Side chains at the interface between a nanobody and a CdiI protein

A lone phenylalanine, set in a loop, stood out on the largely helical site examined here. It belonged to a CdiI immunity protein domain-containing protein from Curtobacterium, the target for a series of nanobody variants.

The target sequence: MNDSERRAVVAEIPHLRNLLGAVFNYDWDLDFEDAEAAYASVLDDLDPEARAVYLREAQVLERELTTEAEVQAFLNFVGSGLAPSVHLGVPLAEWPSSLTRRIGEST

The starting nanobody: EVQLVESGGGLVQPGRSLTLSCAASGFTFSLTAMGWYRQAPGKQRELVAAILRRYTRYADSVKGRFTISRDNAKNSIYLQMNSLRPEDTALYYCAANIYGPEITTYWGQGTQVTVSS

In silico complex, binder last:
Amino acid sequence: MNDSERRAVVAEIPHLRNLLGAVFNYDWDLDFEDAEAAYASVLDDLDPEARAVYLREAQVLERELTTEAEVQAFLNFVGSGLAPSVHLGVPLAEWPSSLTRRIGEST
Amino acid sequence: EVQLVESGGGLVQPGRSLTLSCAASGFTFSLTAMGWYRQAPGKQRELVAAILRRYTRYADSVKGRFTISRDNAKNSIYLQMNSLRPEDTALYYCAANIYGPEITTYWGQGTQVTVSS
């Protein structure tokens, strides 16, 4: 996947781009106890329509990012401070599906 | 069309409080990242506070004194500014980050805050 293709993916995930690039900025761990707290700040208590928006976007990532290399390159491309293996204990290749599950389990 | 209308600026004495408001229209408010920026004469515009859902972020210089909040029913964000200092004197802008293929930042006209004896 090249940068043009990554921009196309970003255009499909405008709301998750905020979570990944803005909430998980380079200094995000000064604002949050852990990555789950950062997730909760955006993903908890979503009404069904808002949850469906985030869920559709996470499913785009799940389809488009299928290898460790593509997940890492995408997180770098959006300027994310999230390192899923370190901060969530989730292997990089499994991270997109783990995000989909986390959104589906939010109340 | 995107519109951001700031209000609540004014002249206040050091140590006093002021609340800024920004009324927004023309976009999906509840899912949009918004914030307050300020610019003093001869300085670069700087982030003061940002809000997305329950996430908030503050510049170090205002932590503990300023609070950003949002009211989705009124399509508005607020900045509560306590313990104001002369260094807080600036033109304060409401901003909204609206995402498409490119990130577009929309700005209000600004509201002046002056902190002086």

Every structure and every effect on binding was a computational prediction, and nothing was measured. Residues were numbered sequentially along each chain, without an antibody numbering scheme. All mutations were in the nanobody, and each variant was compared with the baseline, the best design up to that point.

1. We began in CDR2 with tyrosine 55 to asparagine. The starting design had no reliable placement on the target, so the tyrosine's partners were unknown. The mutation seemed unfavorable to predicted binding and was dropped. The variant could not be placed either, so no contact explained the cost of removing the ring.

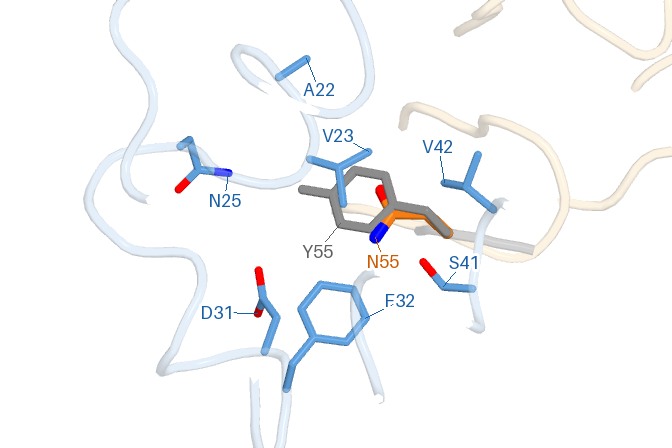
Tyrosine 55 to asparagine near target Val23, Asn25 and Phe32, with the old side chain gray, the new one orange and target residues blue. In every panel, a dashed line is a polar contact in that particular model; some don't hold up in repeat predictions, and the text doesn't count them.

2. In CDR1 came leucine 31 to threonine, again with the old contacts unknown. With this mutation, predicted binding weakened, and leucine stayed. Threonine's smaller, more polar side chain may have offered too little hydrophobic surface, though the pose remained uncertain.

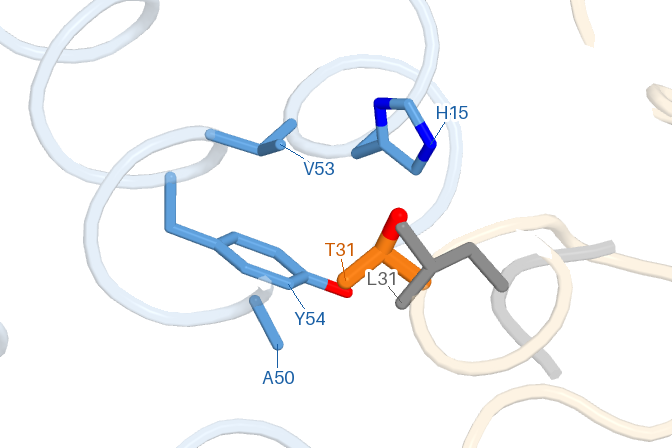
Leucine 31 to threonine, with target His15, Ala50, Val53 and Tyr54.

3. Leucine 31 to aspartate put a negative charge at the same position. The computed verdict was an impaired binder, which was set aside. No dependable contacts emerged, but a preference for a nonpolar residue would have fitted this result too.

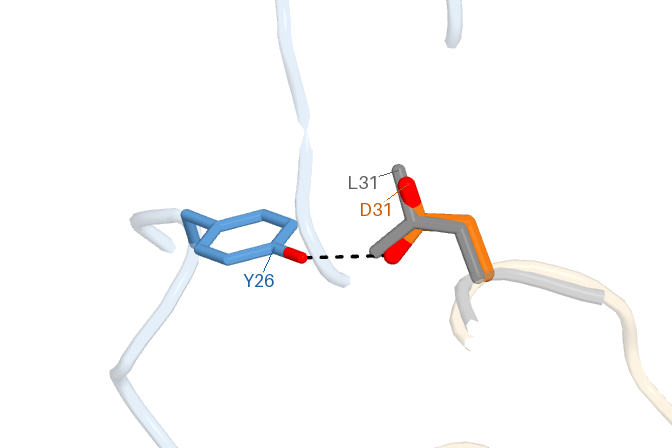
Leucine 31 to aspartate beside target Tyr26, with the old binder laid onto the new pose.

4. Leucine 31 to isoleucine kept the size and hydrophobicity while moving the branch point toward the backbone. The modelled grip loosened, and the start remained the baseline. There was still no trustworthy pose, but the result suggested that leucine's shape mattered as well as its greasiness.

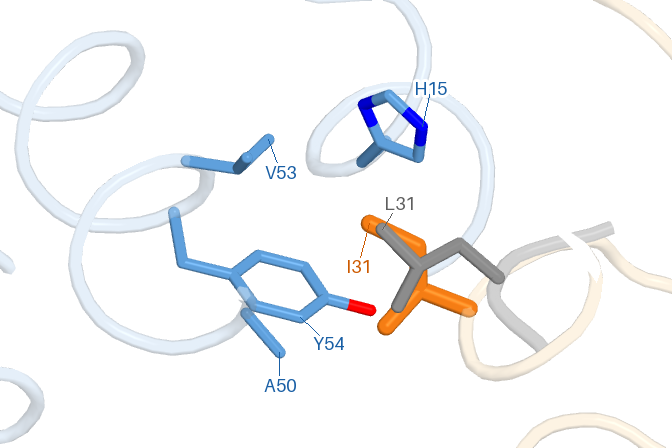
Leucine 31 to isoleucine, with target His15, Ala50, Val53 and Tyr54.

5. Glycine 100 to aspartate changed a CDR3 residue whose contacts were likewise unknown. Versus the baseline, this variant was predicted to bind far better, and it took over. The nanobody now had a defined pose, with Asp100 just brushing target Val10, Pro14, Arg17 and Asn18. Such light contact hardly explained so large a gain. Attraction to the target's positive Arg17, or a stiffer loop without glycine, may have contributed.

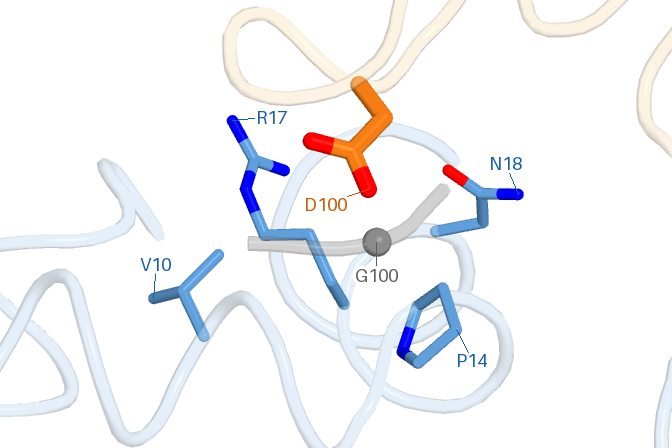
Glycine 100 to aspartate among target Val10, Pro14, Arg17 and Asn18, with the old binder laid onto the new pose.

6. Tyrosine 55 to tryptophan enlarged a ring that lay against target Val23 and Phe32 and hydrogen-bonded to Asn25. The mutation seemed about neutral for predicted binding, so tyrosine stayed. Tryptophan kept both packing partners and added target Ala22, but lost the hydrogen bond. Elsewhere, binder Arg57 bonded to target Asn25, one of several new contacts that may have balanced the loss.

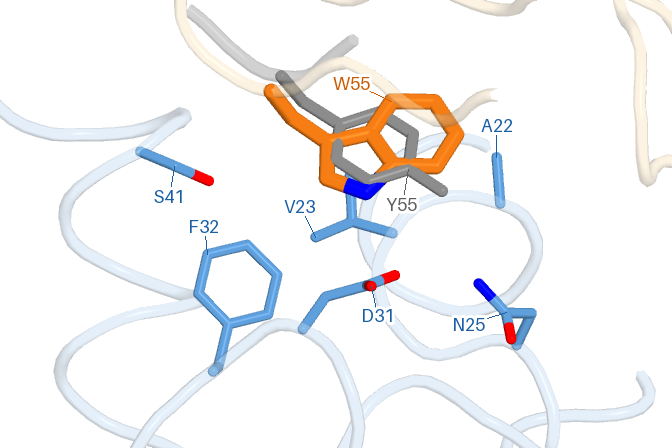
Tyrosine 55 to tryptophan, with target Ala22, Val23, Asn25 and Phe32.

7. Serine 30 to glutamate came together with arginine 53 to glycine. The serine, in CDR1, had no consistent partner, while the arginine, in CDR2, bonded to the backbone of target Val42 and Asp44 and leaned on Val42 and Leu46. With both mutations, predicted binding improved, and the pair was carried forward. Glu30 met target Asp47 and Ala50 and bonded to the Asp47 backbone, despite the like charges. Gly53 only grazed target Ser41, but binder Arg54 gained a bond to the backbone of target Ala40. The new bonds may have outweighed the lost contacts, though neither mutation could be credited alone.

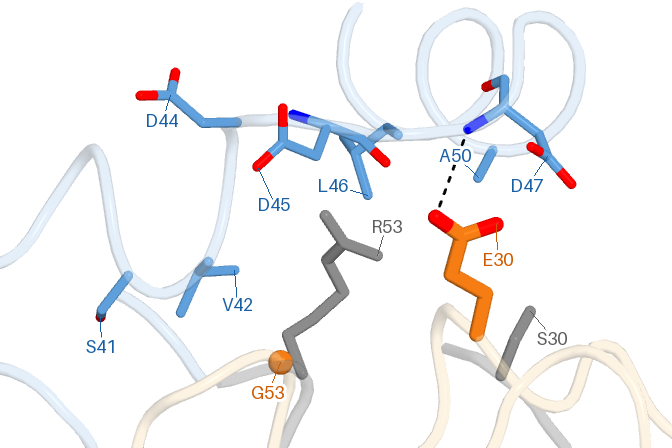
Serine 30 to glutamate and arginine 53 to glycine, with target Ser41, Val42, Asp44, Leu46, Asp47 and Ala50.

8. Arginine 54 to lysine altered a busy CDR2 residue. The arginine formed a salt bridge with target Asp45, bonded to the Ala40 backbone, and held Ser41 through packing and a backbone-to-backbone hydrogen bond. The computed verdict was a roughly equivalent binder, and arginine remained. Lysine preserved everything except the Ala40 bond, suggesting that this bond was dispensable.

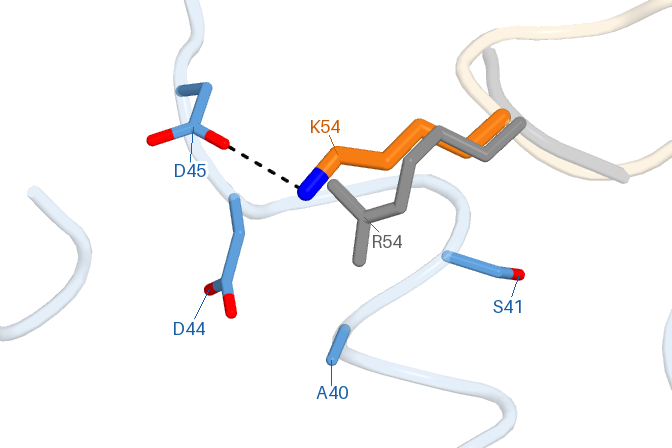
Arginine 54 to lysine, with target Ala40, Ser41, Asp44 and Asp45.

9. Leucine 31 to isoleucine was paired with tyrosine 99 to glutamine. The leucine nestled among target His15, Ala50, Val53 and Tyr54, and the CDR3 tyrosine rested on target Asn18 and Ala22. The modelled grip loosened greatly, and neither mutation was kept. Ile31 had the same neighbours, whereas Gln99 only skimmed target Arg17, Asn18 and Ala22. Lost aromatic packing was a plausible cause, but isoleucine had also hurt on its own earlier.

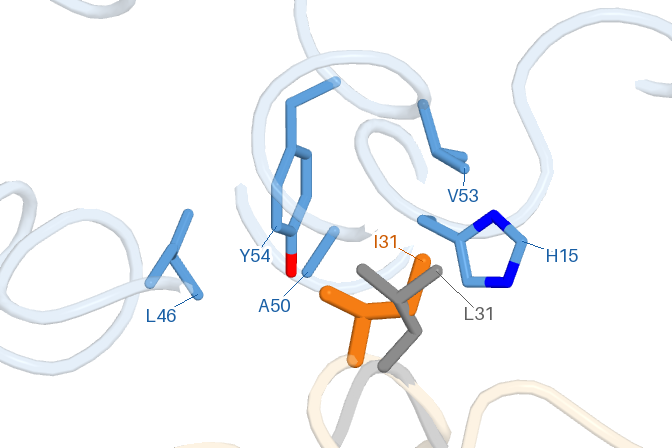
Leucine 31 to isoleucine, with target His15, Leu46, Ala50, Val53 and Tyr54.

10. Arginine 54 to valine and tyrosine 99 to aspartate replaced the partner of target Asp45 and the ring on target Asn18 and Ala22. Versus the baseline, the variant was predicted to bind far worse and was discarded. It had no reliable pose. Valine could not form the salt bridge, nor could aspartate supply a ring, and either loss may have mattered.

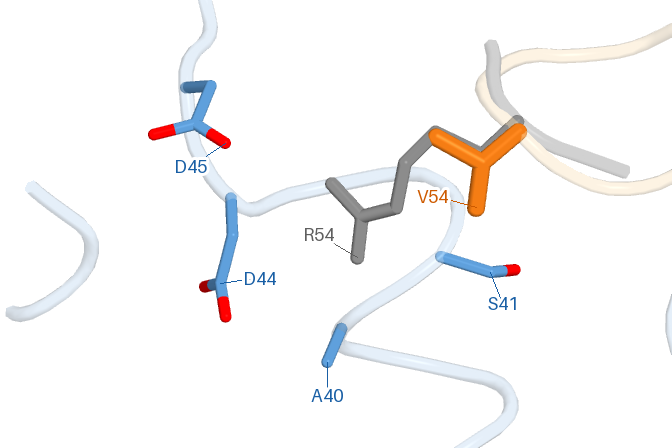
Arginine 54 to valine, with target Ala40, Ser41, Asp44 and Asp45.

11. Leucine 52 to tyrosine enlarged a CDR2 side chain that touched target Val42. The mutation appeared unfavorable to predicted binding, so leucine stayed. Yet Tyr52 reached target Asn18, Val23 and Val42, and hydrogen-bonded to target Tyr54 and the His15 backbone. These added contacts did not explain the decline; perhaps the ring crowded the interface.

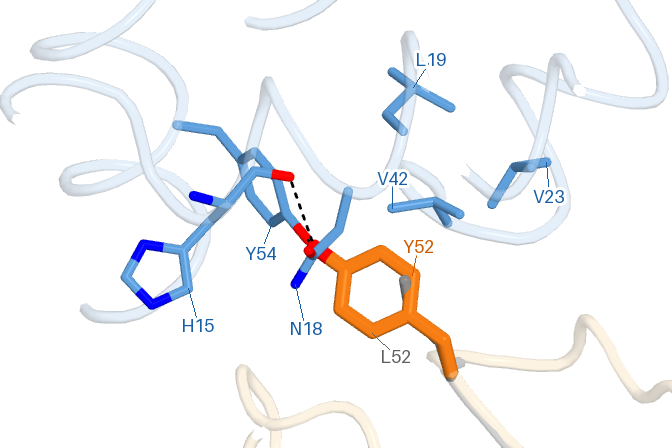
Leucine 52 to tyrosine, with target His15, Asn18, Val23, Val42 and Tyr54.

12. Tyrosine 55 to glutamine and tyrosine 99 to lysine exchanged two rings for flexible polar chains. The first tyrosine had engaged target Val23, Asn25 and Phe32, the second Asn18 and Ala22. With these mutations, predicted binding weakened sharply, and the baseline stood. The nanobody could no longer be placed with confidence, suggesting that at least one ring helped to seat it.

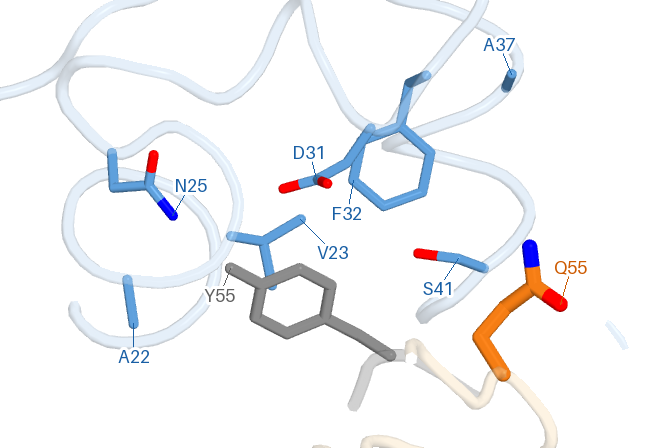
Tyrosine 55 to glutamine, with target Val23, Asn25 and Phe32.

13. Alanine 33 to leucine lengthened a CDR1 residue that scarcely reached target Asn18. The computed verdict was an improved binder, which became the baseline. Leu33 now pressed against that asparagine, while binder Tyr99 traded it for target Arg17 and Gly21, and binder Asp100 also settled against Arg17. The leucine probably filled a gap and shifted how CDR3 lay along the helix.

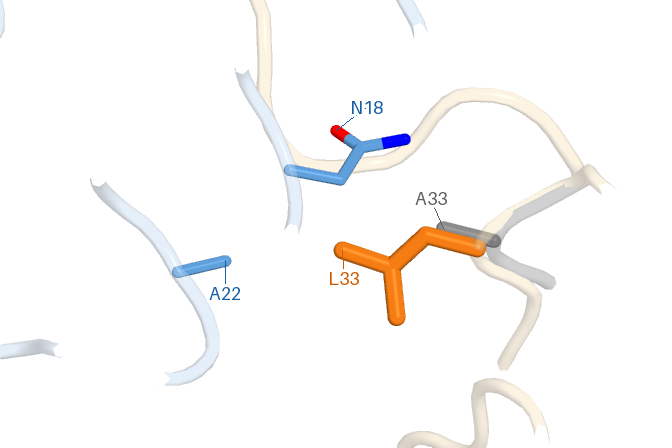
Alanine 33 to leucine, with target Asn18 and Ala22.

14. Leucine 52 to phenylalanine put a ring without a hydroxyl at the contact with target Val42. The modelled grip loosened greatly, and the mutation was dropped. Phe52 added target Asn18 and Val23, but binder Glu30 lost target Ala50 and binder Ile103 lost target Pro14. The ring may have nudged the other loops out of place.

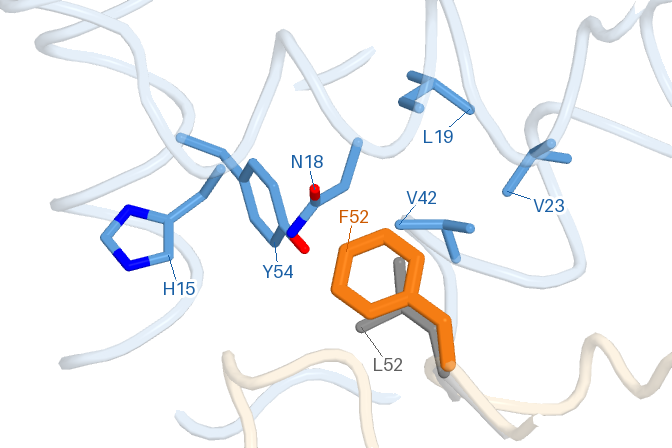
Leucine 52 to phenylalanine, with target Asn18, Val23 and Val42.

15. Glutamate 30 to histidine came with leucine 52 to threonine. The glutamate had lain against target Leu46, Asp47 and Ala50, bonding to the Asp47 backbone, and the leucine against Val42. Versus the baseline, the pair was predicted to bind far worse and was not kept. With no dependable pose, the loss could not be traced to either position.

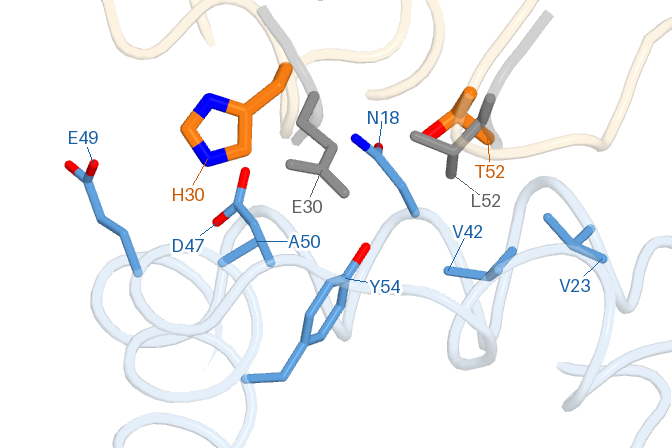
Glutamate 30 to histidine and leucine 52 to threonine, with target Val42, Asp47 and Ala50.

16. Arginine 54 to lysine returned, now alongside binder Leu33, with the arginine still engaging target Ala40, Ser41 and Asp45. It seemed of little consequence for predicted binding, and arginine stayed. Lysine again kept the salt bridge and the Ser41 contacts. These apparently sufficed, although the Ala40 bond disappeared and binder Ile103 left target Pro14.

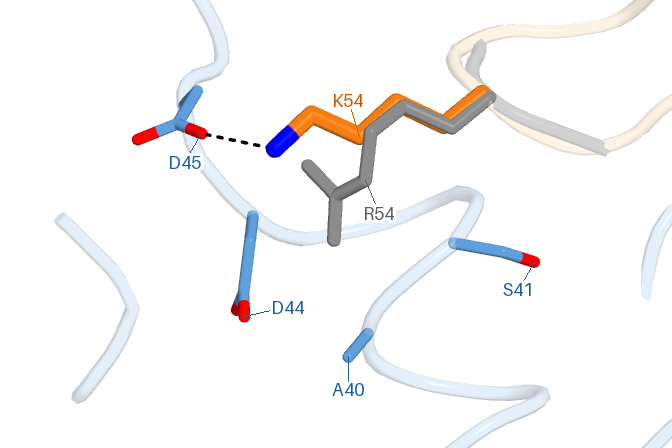
Arginine 54 to lysine beside target Ala40, Ser41, Asp44 and Asp45.

17. Leucine 52 to methionine offered target Val42 an unbranched, more flexible partner. With this mutation, predicted binding weakened sharply, and leucine was retained. Met52 kept that contact and added target Asn18, while binder Ile103 lost target Pro14. As with the rings, extra reach seemed a poor substitute for leucine's compact shape.

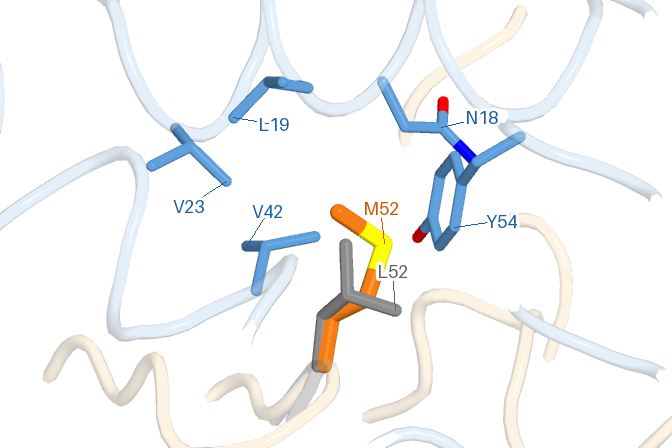
Leucine 52 to methionine, with target Asn18, Val23 and Val42.

The best design overall was variant 13, predicted to bind far better than the start and with a confidently modelled interface. It carried serine 30 to glutamate, alanine 33 to leucine, arginine 53 to glycine and glycine 100 to aspartate.

Its sequence: EVQLVESGGGLVQPGRSLTLSCAASGFTFELTLMGWYRQAPGKQRELVAAILGRYTRYADSVKGRFTISRDNAKNSIYLQMNSLRPEDTALYYCAANIYDPEITTYWGQGTQVTVSS

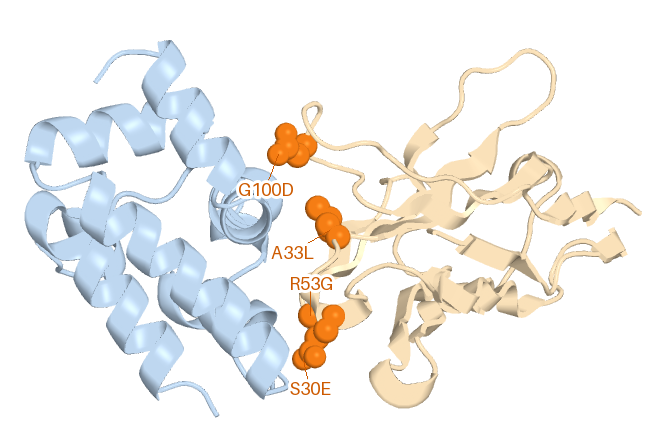
The whole final complex, with the target pale blue, the binder pale orange and the side chains that differ from the start as orange spheres.

What, then, did this target want from a binder? In CDR3, the predictions favored aspartate at 100, which ended in a salt bridge with target Arg17, and Ile103 lay against target Pro14. Tyrosine at 99 covered target Arg17, Gly21 and Ala22, though it was only ever replaced alongside another mutation. In CDR1, they favored leucine at 31 among target His15, Ala50, Val53 and Tyr54, and leucine at 33 against target Asn18. Glutamate at 30 was favored jointly with glycine at 53.

In CDR2, the predictions favored leucine at 52 against target Val42, either arginine or lysine at 54 facing target Asp45, and tyrosine or tryptophan at 55 beside target Val23 and that lone phenylalanine, Phe32. They argued against polar replacements for the binder's interface rings, and against treating hydrophobic residues as interchangeable at 31 and 52. At 52, side chains that touched more of the target were consistently predicted to bind worse.